The binder lies across a groove on the target that mixes charge with flat, greasy patches. Acidic side chains dominate one side, a few arginines sit among the strands, and a loop rich in proline and histidine forms one edge. The target is a NUDIX domain-containing protein from Bacillales, and the binder is an 85-residue minibinder made of three helices. All structures and outcomes here are computed, not measured, so whether any of these designs really binds is unknown.

Target sequence: MSHVRIRCTALIIDNDSILLVEYDERGVHYNLPGGGLEPGETVVEGVKREVLEETGAEIEVGPLALVYEMAPHKQSGDYNDNPEHGLHLIFECKLTSSSLPQLPPHPDPHQTTIKWIPINELDRVILIPNINEQIIDYVQNRRNIEVIEDHQLERLKLS
Starting design: NEEEKKRLLKEAQDYLESMIAIIEDLIELGKKLEKDPNDEEVQKKFAADMRQLGKNFRKYVVRMVMFANGGKPKTQFLLAYLNSL

In silico complex, binder last:
Amino acid sequence: MSHVRIRCTALIIDNDSILLVEYDERGVHYNLPGGGLEPGETVVEGVKREVLEETGAEIEVGPLALVYEMAPHKQSGDYNDNPEHGLHLIFECKLTSSSLPQLPPHPDPHQTTIKWIPINELDRVILIPNINEQIIDYVQNRRNIEVIEDHQLERLKLS
Amino acid sequence: NEEEKKRLLKEAQDYLESMIAIIEDLIELGKKLEKDPNDEEVQKKFAADMRQLGKNFRKYVVRMVMFANGGKPKTQFLLAYLNSL
Repeated sequence: MSHVRIRCTALIIDNDSILLVEYDERGVHYNLPGGGLEPGETVVEGVKREVLEETGAEIEVGPLALVYEMAPHKQSGDYNDNPEHGLHLIFECKLTSSSLPQLPPHPDPHQTTIKWIPINELDRVILIPNINEQIIDYVQNRRNIEVIEDHQLERLKLS
Repeated sequence: NEEEKKRLLKEAQDYLESMIAIIEDLIELGKKLEKDPNDEEVQKKFAADMRQLGKNFRKYVVRMVMFANGGKPKTQFLLAYLNSL
């Protein structure tokens, strides 16, 4: 129960729109593409894998844009009954593939399509988590955090 | 309530039917790997199917646990959040 799940999530931006996965389960809503970090991969590798599996898109992973946390012990109502403590690392990404993003052959049965949603229309859809204001602020200000990976650093020589 | 219980069972059935389709695909991919174990494209598809199977199973279990707990309604946002994990 004390486990915190790390989620590798992509904010894929093109022409002032973001790529979202559409669901119709008890109403139409949207999620950023992404998923849980797997053993044996970096967070950068995880976000690439999840985007490819969920949308068929290939991406270049850029800086860390946002961090979202859902901590059940800080919630009320049916949220605080939730056993899942999640920490989402949300990377700004650029699309590198030329084909149209689309659902995989065997998607979640309640995923309906992949959509580009204009950022200025994010307040007109149900985005989960509800971070449309933070996304808008991020795009306007681009106050991001560099991702540092140890395997890309110059090796130190120790005596 | 009975309306929520019916909704949960329908949702669970959707995930179970999707799992069956994925298992059928895994069987075909497994036959291809038997013939060519080093086919990297098929290996990647097999791994992706295994991950989706696990995701669907988790979502199925969530619905069945909620059904066993009397079918009490959950918010759309919590369910969608749990689906994204």

In the starting design, helix 1 of the binder runs along the target's R26 and the loop from H106 to H110. E4 and E11 form salt bridges with R26, while D14 and Y15 reach H110. Helix 2 brings positive charge to the target's acids: R51 pairs with E53, K55 with E50 and E54, K59 with D108, and R63 with E25. Helix 3 and the chain end lie over the target's strands and the loop around Y79, mostly through F77, L78, L79, A80 and Y81.

Each mutant below is built on the best design so far and compared with it.

## Mutant 1: R7E/L78A

R7, on helix 1, packs on the target's R26 although both are positively charged. L78, on helix 3, packs on the target's D78, Y79 and N82, and its backbone hydrogen-bonds to Y79. The swaps reverse the charge at 7 and trim the side chain at 78.

Predicted affinity is essentially unchanged, so neither swap is kept. E7 now forms a salt bridge with R26, while A78 has no steady contact. A gain at one position may be offsetting a loss at the other, but the pair cannot show whether either matters alone.

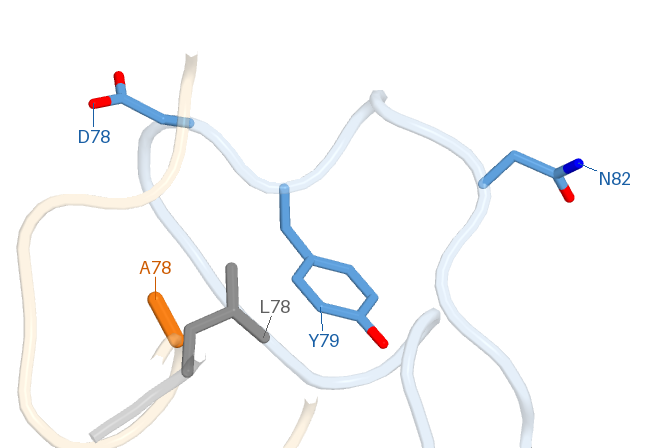
Close-up of the L78A swap, with the old side chain in gray, the new one in orange and the target's D78, Y79 and N82 in blue. Here and below, any dashes link polar atoms that lie close in one sampled model; the text goes by what most predictions agree on, which may be fewer bonds.

## Mutant 2: Y15A/Q52K

Y15, on helix 1, hydrogen-bonds to the target's E25, D108 and H110 and packs on D108, P109 and H110. Q52, on helix 2, only grazes H106, P107 and D108. Alanine removes the ring and hydroxyl at 15, and lysine adds a positive charge at 52.

This mutant is predicted to bind far worse, and the best design so far stays as it was. The model no longer settles on a reliable arrangement, so the new contacts cannot be read. Losing the large aromatic side chain is the likelier cause, given how much Y15 touches, though Q52K is not cleared.

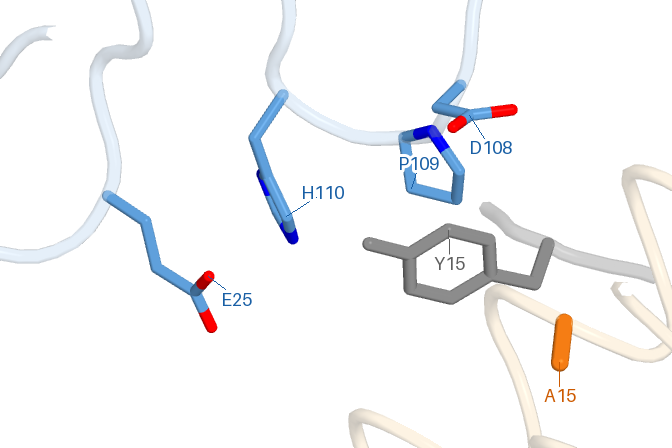
Close-up of the Y15A swap beside the target's E25, D108, P109 and H110.

## Mutant 3: F77Y/L78D

Both positions are on helix 3. F77 packs on the target's Y79, I126 and I128, and its backbone hydrogen-bonds to Y79. L78 has the contacts described for mutant 1. Here F77 gains a hydroxyl and L78 becomes a negative charge.

Predicted affinity holds level, and both swaps are dropped. The binder shifts on the target, and neither new side chain keeps a steady contact. Packing by A80, Y81 and L82 also thins out. The contacts do not explain why so much loss costs so little.

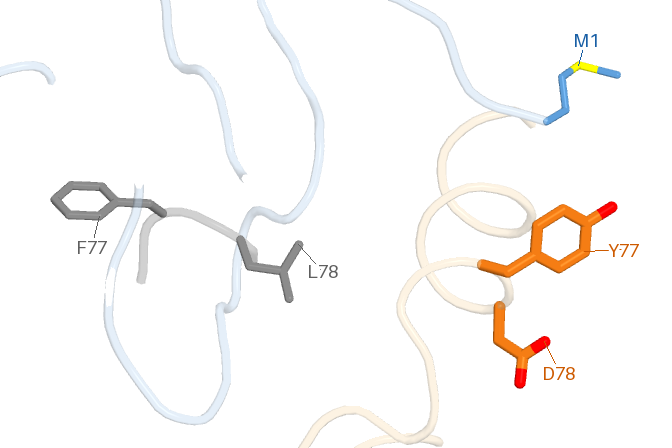
Close-up of the F77Y and L78D swaps near the target's M1, with the old binder laid onto the new pose.

## Mutant 4: R51K/L85I

R51, on helix 2, forms a salt bridge with the target's E53 and packs on E38 and R49, the latter a like charge. L85, at the chain end, packs on E84, and its backbone hydrogen-bonds to R5 and R7. Lysine keeps the positive charge, and isoleucine keeps the greasy character.

The pair is predicted to destabilize the complex strongly, so R51 and L85 remain. K51 forms salt bridges with both E38 and E53, but I85 loses its steady contacts, and the pose shifts. Since the charge pairing survives at 51, charge alone does not explain the fall.

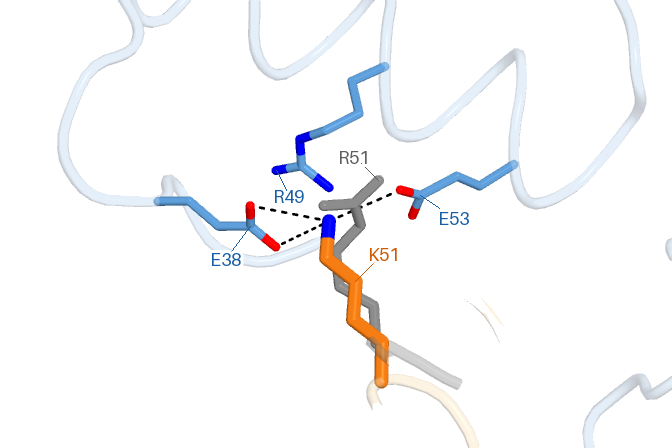
Close-up of the R51K swap beside the target's E38, R49 and E53.

## Mutant 5: R51W/K59L

R51 is tested again, now with K59, another helix 2 residue, which forms a salt bridge with the target's D108. Both swaps replace a positive charge with a greasy side chain, one of them a bulky aromatic.

Predicted affinity is far lower, and neither swap is carried forward. No dependable arrangement emerges from the model, so contacts cannot be compared. The likely reason is the loss of two positive charges facing acidic residues, though the shares of the two swaps cannot be separated.

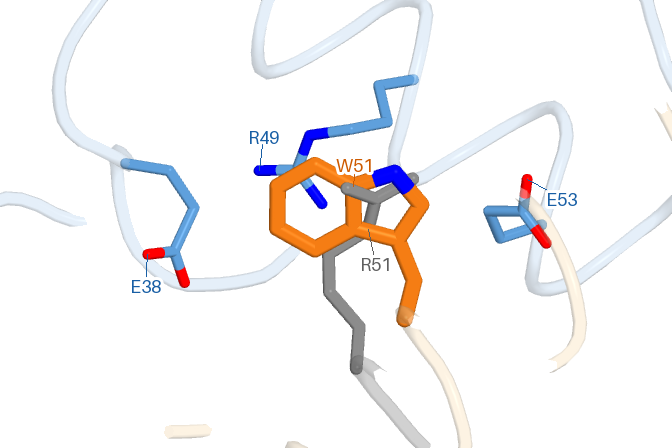
Close-up of the R51W swap beside the target's E38, R49 and E53.

## Mutant 6: R51Q/L85V

The same R51 contacts are at stake, along with L85 and its place beside the target's E84, R5 and R7. Glutamine is polar but uncharged, and valine is a smaller greasy side chain than leucine.

The complex is again predicted to be much less stable, and the best design so far stands. Q51 still packs on E53 but has no salt bridge, although K55 now forms one with E53. V85 has no steady contact. Lost charge at 51 probably contributes, with L85V as a possible partner in the damage.

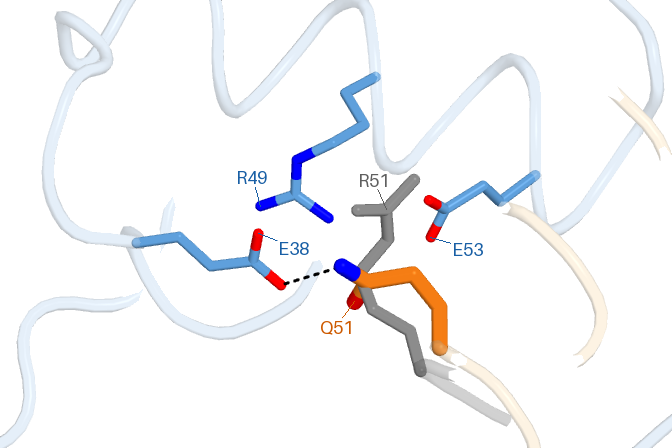
Close-up of the R51Q swap beside the target's E38, R49 and E53.

## Mutant 7: R63Y/N83H

R63, on helix 2, forms a salt bridge with the target's E25. N83, on helix 3, hydrogen-bonds to the same E25. The swaps trade a charge for an aromatic with a hydroxyl, and a small polar side chain for a larger aromatic one.

This mutant is predicted to bind better, and both swaps are carried forward. Y63 keeps a hydrogen bond to E25. H83 hydrogen-bonds to H29 and packs on Y23, H29, N31 and I128, while its backbone bonds to R7. The pose shifts, and Q76 gains a hydrogen bond to N130. The broader aromatic surface at 83 plausibly helps, but the two swaps are not tested apart.

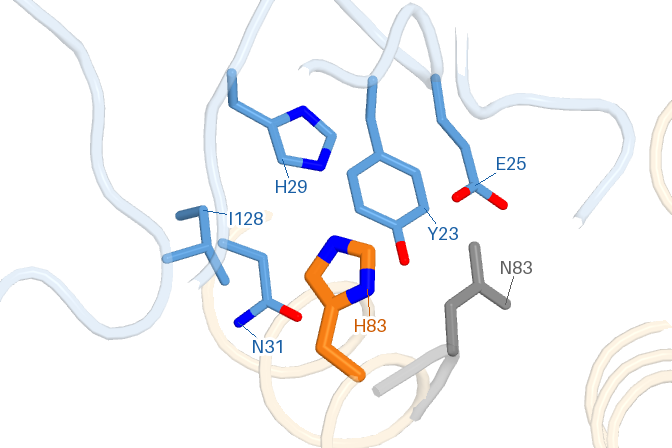
Close-up of the N83H swap beside the target's Y23, E25, H29, N31 and I128.

## Mutant 8: R7I/K32E

R7 still packs against the target's R26, like charge to like charge. K32, also on helix 1, has no steady contact with the target. Isoleucine removes the charge at 7, and glutamate reverses it at 32.

Predicted affinity barely moves, so R7 and K32 stay. I7 only brushes R26, and E32 touches nothing steadily. Elsewhere, S84 gains a hydrogen bond to H88, while H83 loses its packing on H29. Removing a like-charge clash may make up for the lost packing at 7.

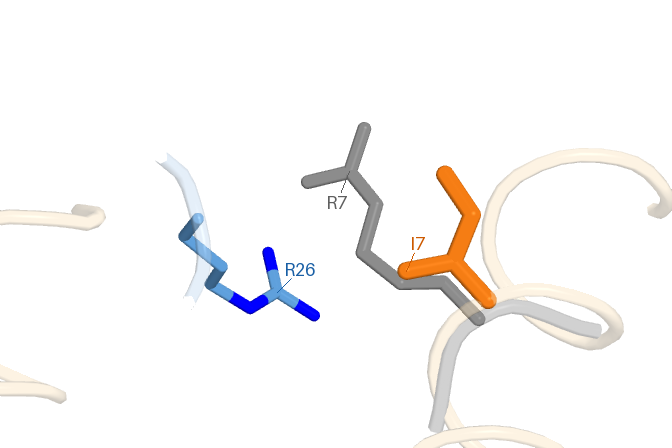
Close-up of the R7I swap beside the target's R26.

## Mutant 9: S18W/D25K

Both residues are on helix 1. S18 packs on the target's P109, and D25 hydrogen-bonds to H106 and packs on it. Tryptophan adds a large aromatic at 18, and lysine reverses the charge at 25.

The mutant is predicted to bind worse, and the swaps are discarded. W18 packs on both H106 and P109, but K25 only grazes P105, and Y15 loses its hydrogen bond to H110. The lost polar contact at 25 may outweigh the extra packing at 18, though the pair leaves this open.

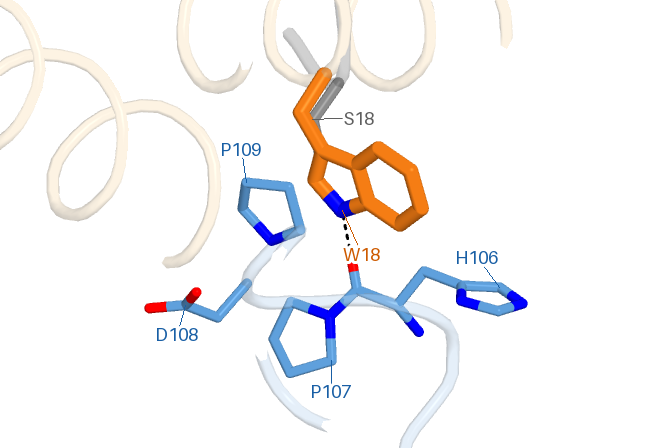
Close-up of the S18W swap beside the target's H106, P107, D108 and P109.

## Mutant 10: R51K/F77A

R51K returns with a different partner. In the best design so far, R51 packs on the target's E38, R49 and E53 and keeps its salt bridge with E53. F77 packs on Q75 and Y79, and alanine removes its ring.

Predicted affinity decreases, and the best design so far is unchanged. K51 again pairs with E38 and E53, while A77 scarcely reaches Y79. A48 loses its packing on E53, and K55 its salt bridge with E54. Lost aromatic bulk at 77 is a reasonable suspect, with R51K also in question.

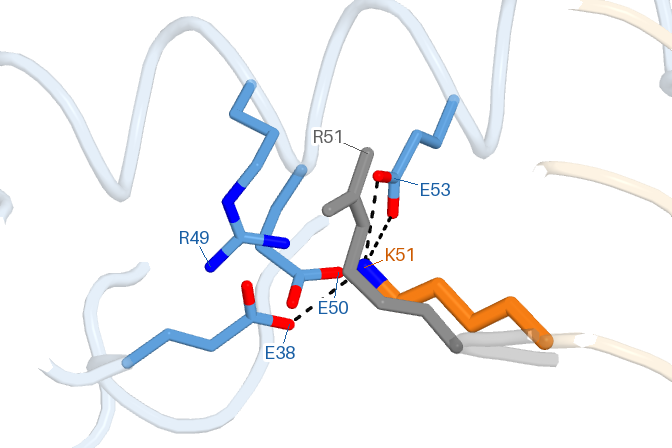
Close-up of the R51K swap beside the target's E38, R49, E50 and E53.

## Mutant 11: D25S/R51F

D25 has its hydrogen bond and packing on the target's H106, and R51 its salt bridge with E53. Serine is small and uncharged, and phenylalanine is aromatic and uncharged.

The complex is predicted to be heavily destabilized, so both original residues stay. The modelled arrangement is too uncertain to read contacts from. Placing a greasy ring among acids, where a positive charge had been, is a likely cause, but D25S may add to it.

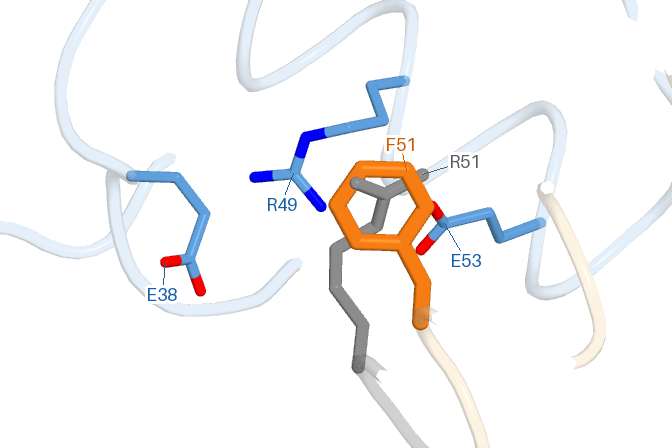
Close-up of the R51F swap beside the target's E38, R49 and E53.

## Mutant 12: R58K/L79H

R58, on helix 2, sits near the target's R5, a like charge. L79, on helix 3, packs on E25, H29 and I128. Lysine preserves the charge at 58, and histidine makes 79 more polar.

Predicted affinity is lower, and neither swap is kept. The pose shifts, K58 has no steady contact, and H79 merely brushes N82. E11 loses its salt bridge with R26, and D14 its contacts with H110. Losing a greasy side chain at 79 may be part of the reason.

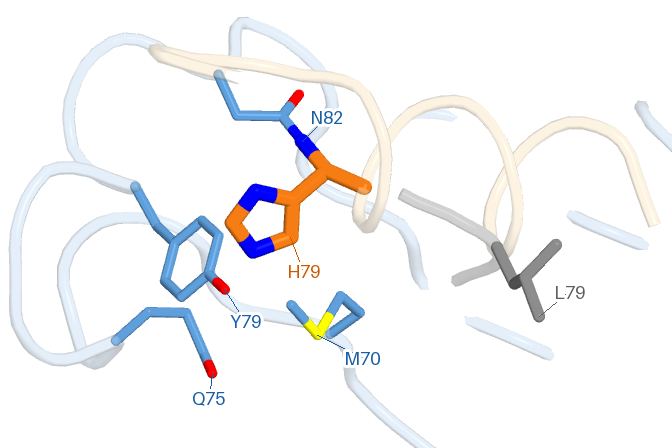
Close-up of the L79H swap near the target's M70, Q75, Y79 and N82, with the old binder laid onto the new pose.

## Mutant 13: R58E/S84K

R58 is changed again, this time to a negative charge facing the target's R5. S84, near the end of helix 3, hydrogen-bonds to R5 through its backbone, and lysine gives it a long, positive side chain.

The pair is predicted to destabilize the complex, and the original residues remain. E58 finds no steady partner despite its opposite charge, and neither does K84. The pose shifts, and both E4 and E11 lose their salt bridges with R26. A new positive charge at 84, close to R5, may be unwelcome.

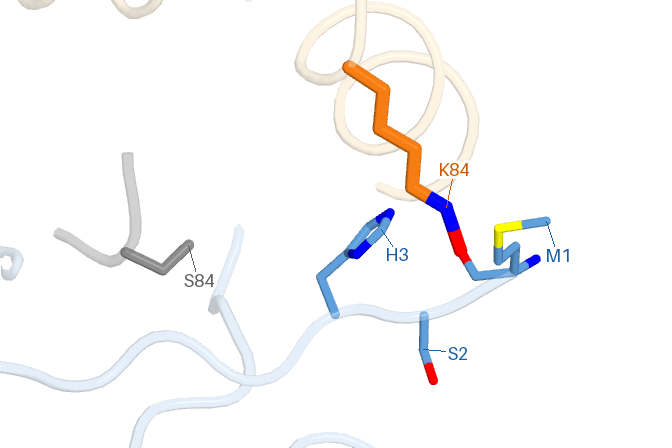
Close-up of the S84K swap near the target's M1, S2 and H3, with the old binder laid onto the new pose.

## Mutant 14: D49N/T75D

D49, on helix 2, only grazes the target's H106. T75, at the start of helix 3, packs on R26. Asparagine removes a charge at 49, and aspartate adds one at 75.

Predicted affinity increases, and both swaps join the best design so far. N49 still just grazes H106, whereas D75 keeps its packing on R26 and adds a salt bridge. Opposite charges meeting at 75 are the likely reason, though D49N is not tested alone.

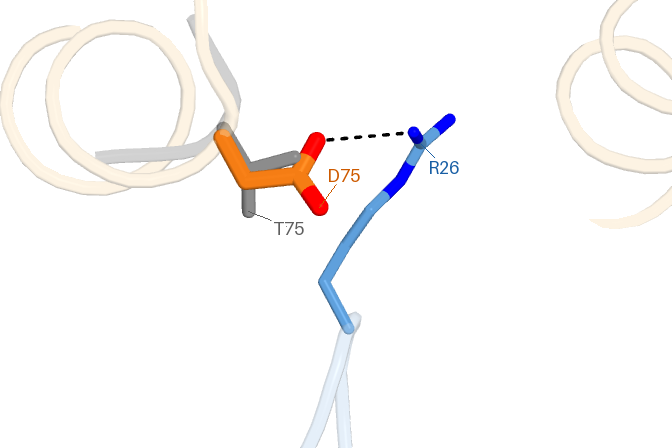
Close-up of the T75D swap beside the target's R26.

## Mutant 15: F77Y/D75E

D75 packs on the target's R26 and forms a salt bridge with it. F77 packs on Q75. Glutamate keeps the charge on a longer side chain, and tyrosine adds a hydroxyl to the ring.

This mutant is predicted to bind worse, so D75 and F77 are retained. Yet E75 keeps both the packing and the salt bridge, and Y77 still packs on Q75. The contacts do not explain the drop.

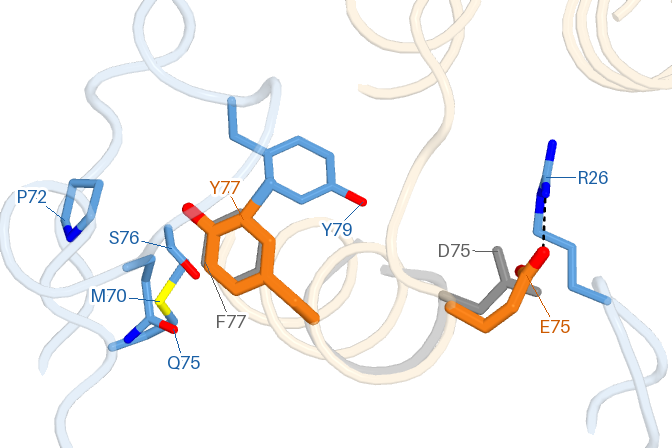
Close-up of the F77Y and D75E swaps near the target's R26, M70, P72, Q75, S76 and Y79.

## Mutant 16: M66L/Q76M

M66, on helix 2, has no steady contact with the target. Q76, on helix 3, hydrogen-bonds to N130. Leucine reshapes the greasy side chain at 66, and methionine makes 76 greasy.

Predicted affinity is about the same, and the best design so far is kept. L66 now packs on D78, and M76 packs on I128 in place of the hydrogen bond. One kind of contact may simply be paying for another.

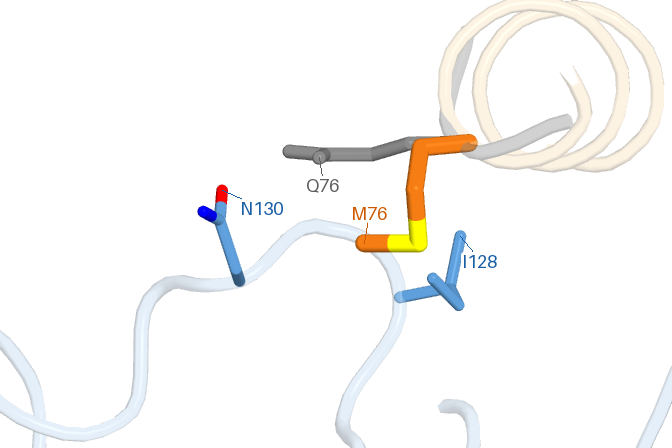
Close-up of the Q76M swap beside the target's I128 and N130.

## The final design

The overall best is mutant 14, which carries R63Y, N83H, D49N and T75D and is predicted to bind better than the starting design.

Final design: NEEEKKRLLKEAQDYLESMIAIIEDLIELGKKLEKDPNDEEVQKKFAANMRQLGKNFRKYVVYMVMFANGGKPKDQFLLAYLHSL

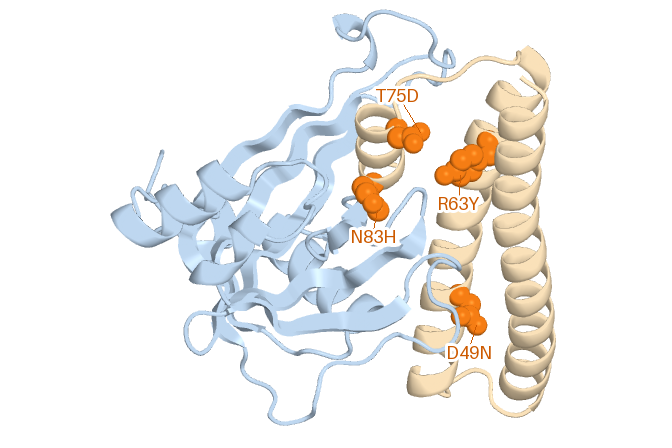
The whole final complex, with the target in pale blue, the binder in pale orange and the side chains that differ from the start as orange spheres.

## What this target wants from a binder

The predictions favor a positive charge on helix 2 facing the target's E38 and E53, and arginine at 51 above all. Every mutant that changes R51 is predicted to be worse, including both with lysine, although a second swap is always present. On helix 1, they favor keeping the large, hydrogen-bonding aromatic at Y15 against D108, P109 and H110, and the acid at D25 beside H106. Both conclusions also come from paired swaps.

The target's R26 suits negative charge from the binder: E4, E11 and D75 all pair with it in the final design. Aspartate at 75 is the safer choice, since the mutant with glutamate falls. Near H29 and I128, the predictions favor an aromatic with polar character at 83 and a greasy leucine at 79. An aromatic at 77 looks sensible, with phenylalanine safer than tyrosine, whose two trials disagree. R58 and L85 are best left alone, though their contacts give no clear reason for R58.

Positions 7 and 78 look more forgiving, as does 76 on a single trial. What to avoid is greasy or neutral replacements at 51, loss of the ring at 15, and extra positive charge at 25 or 84. Single swaps at 51, 63, 83 and 75 would best show which side chains truly carry the predicted effects.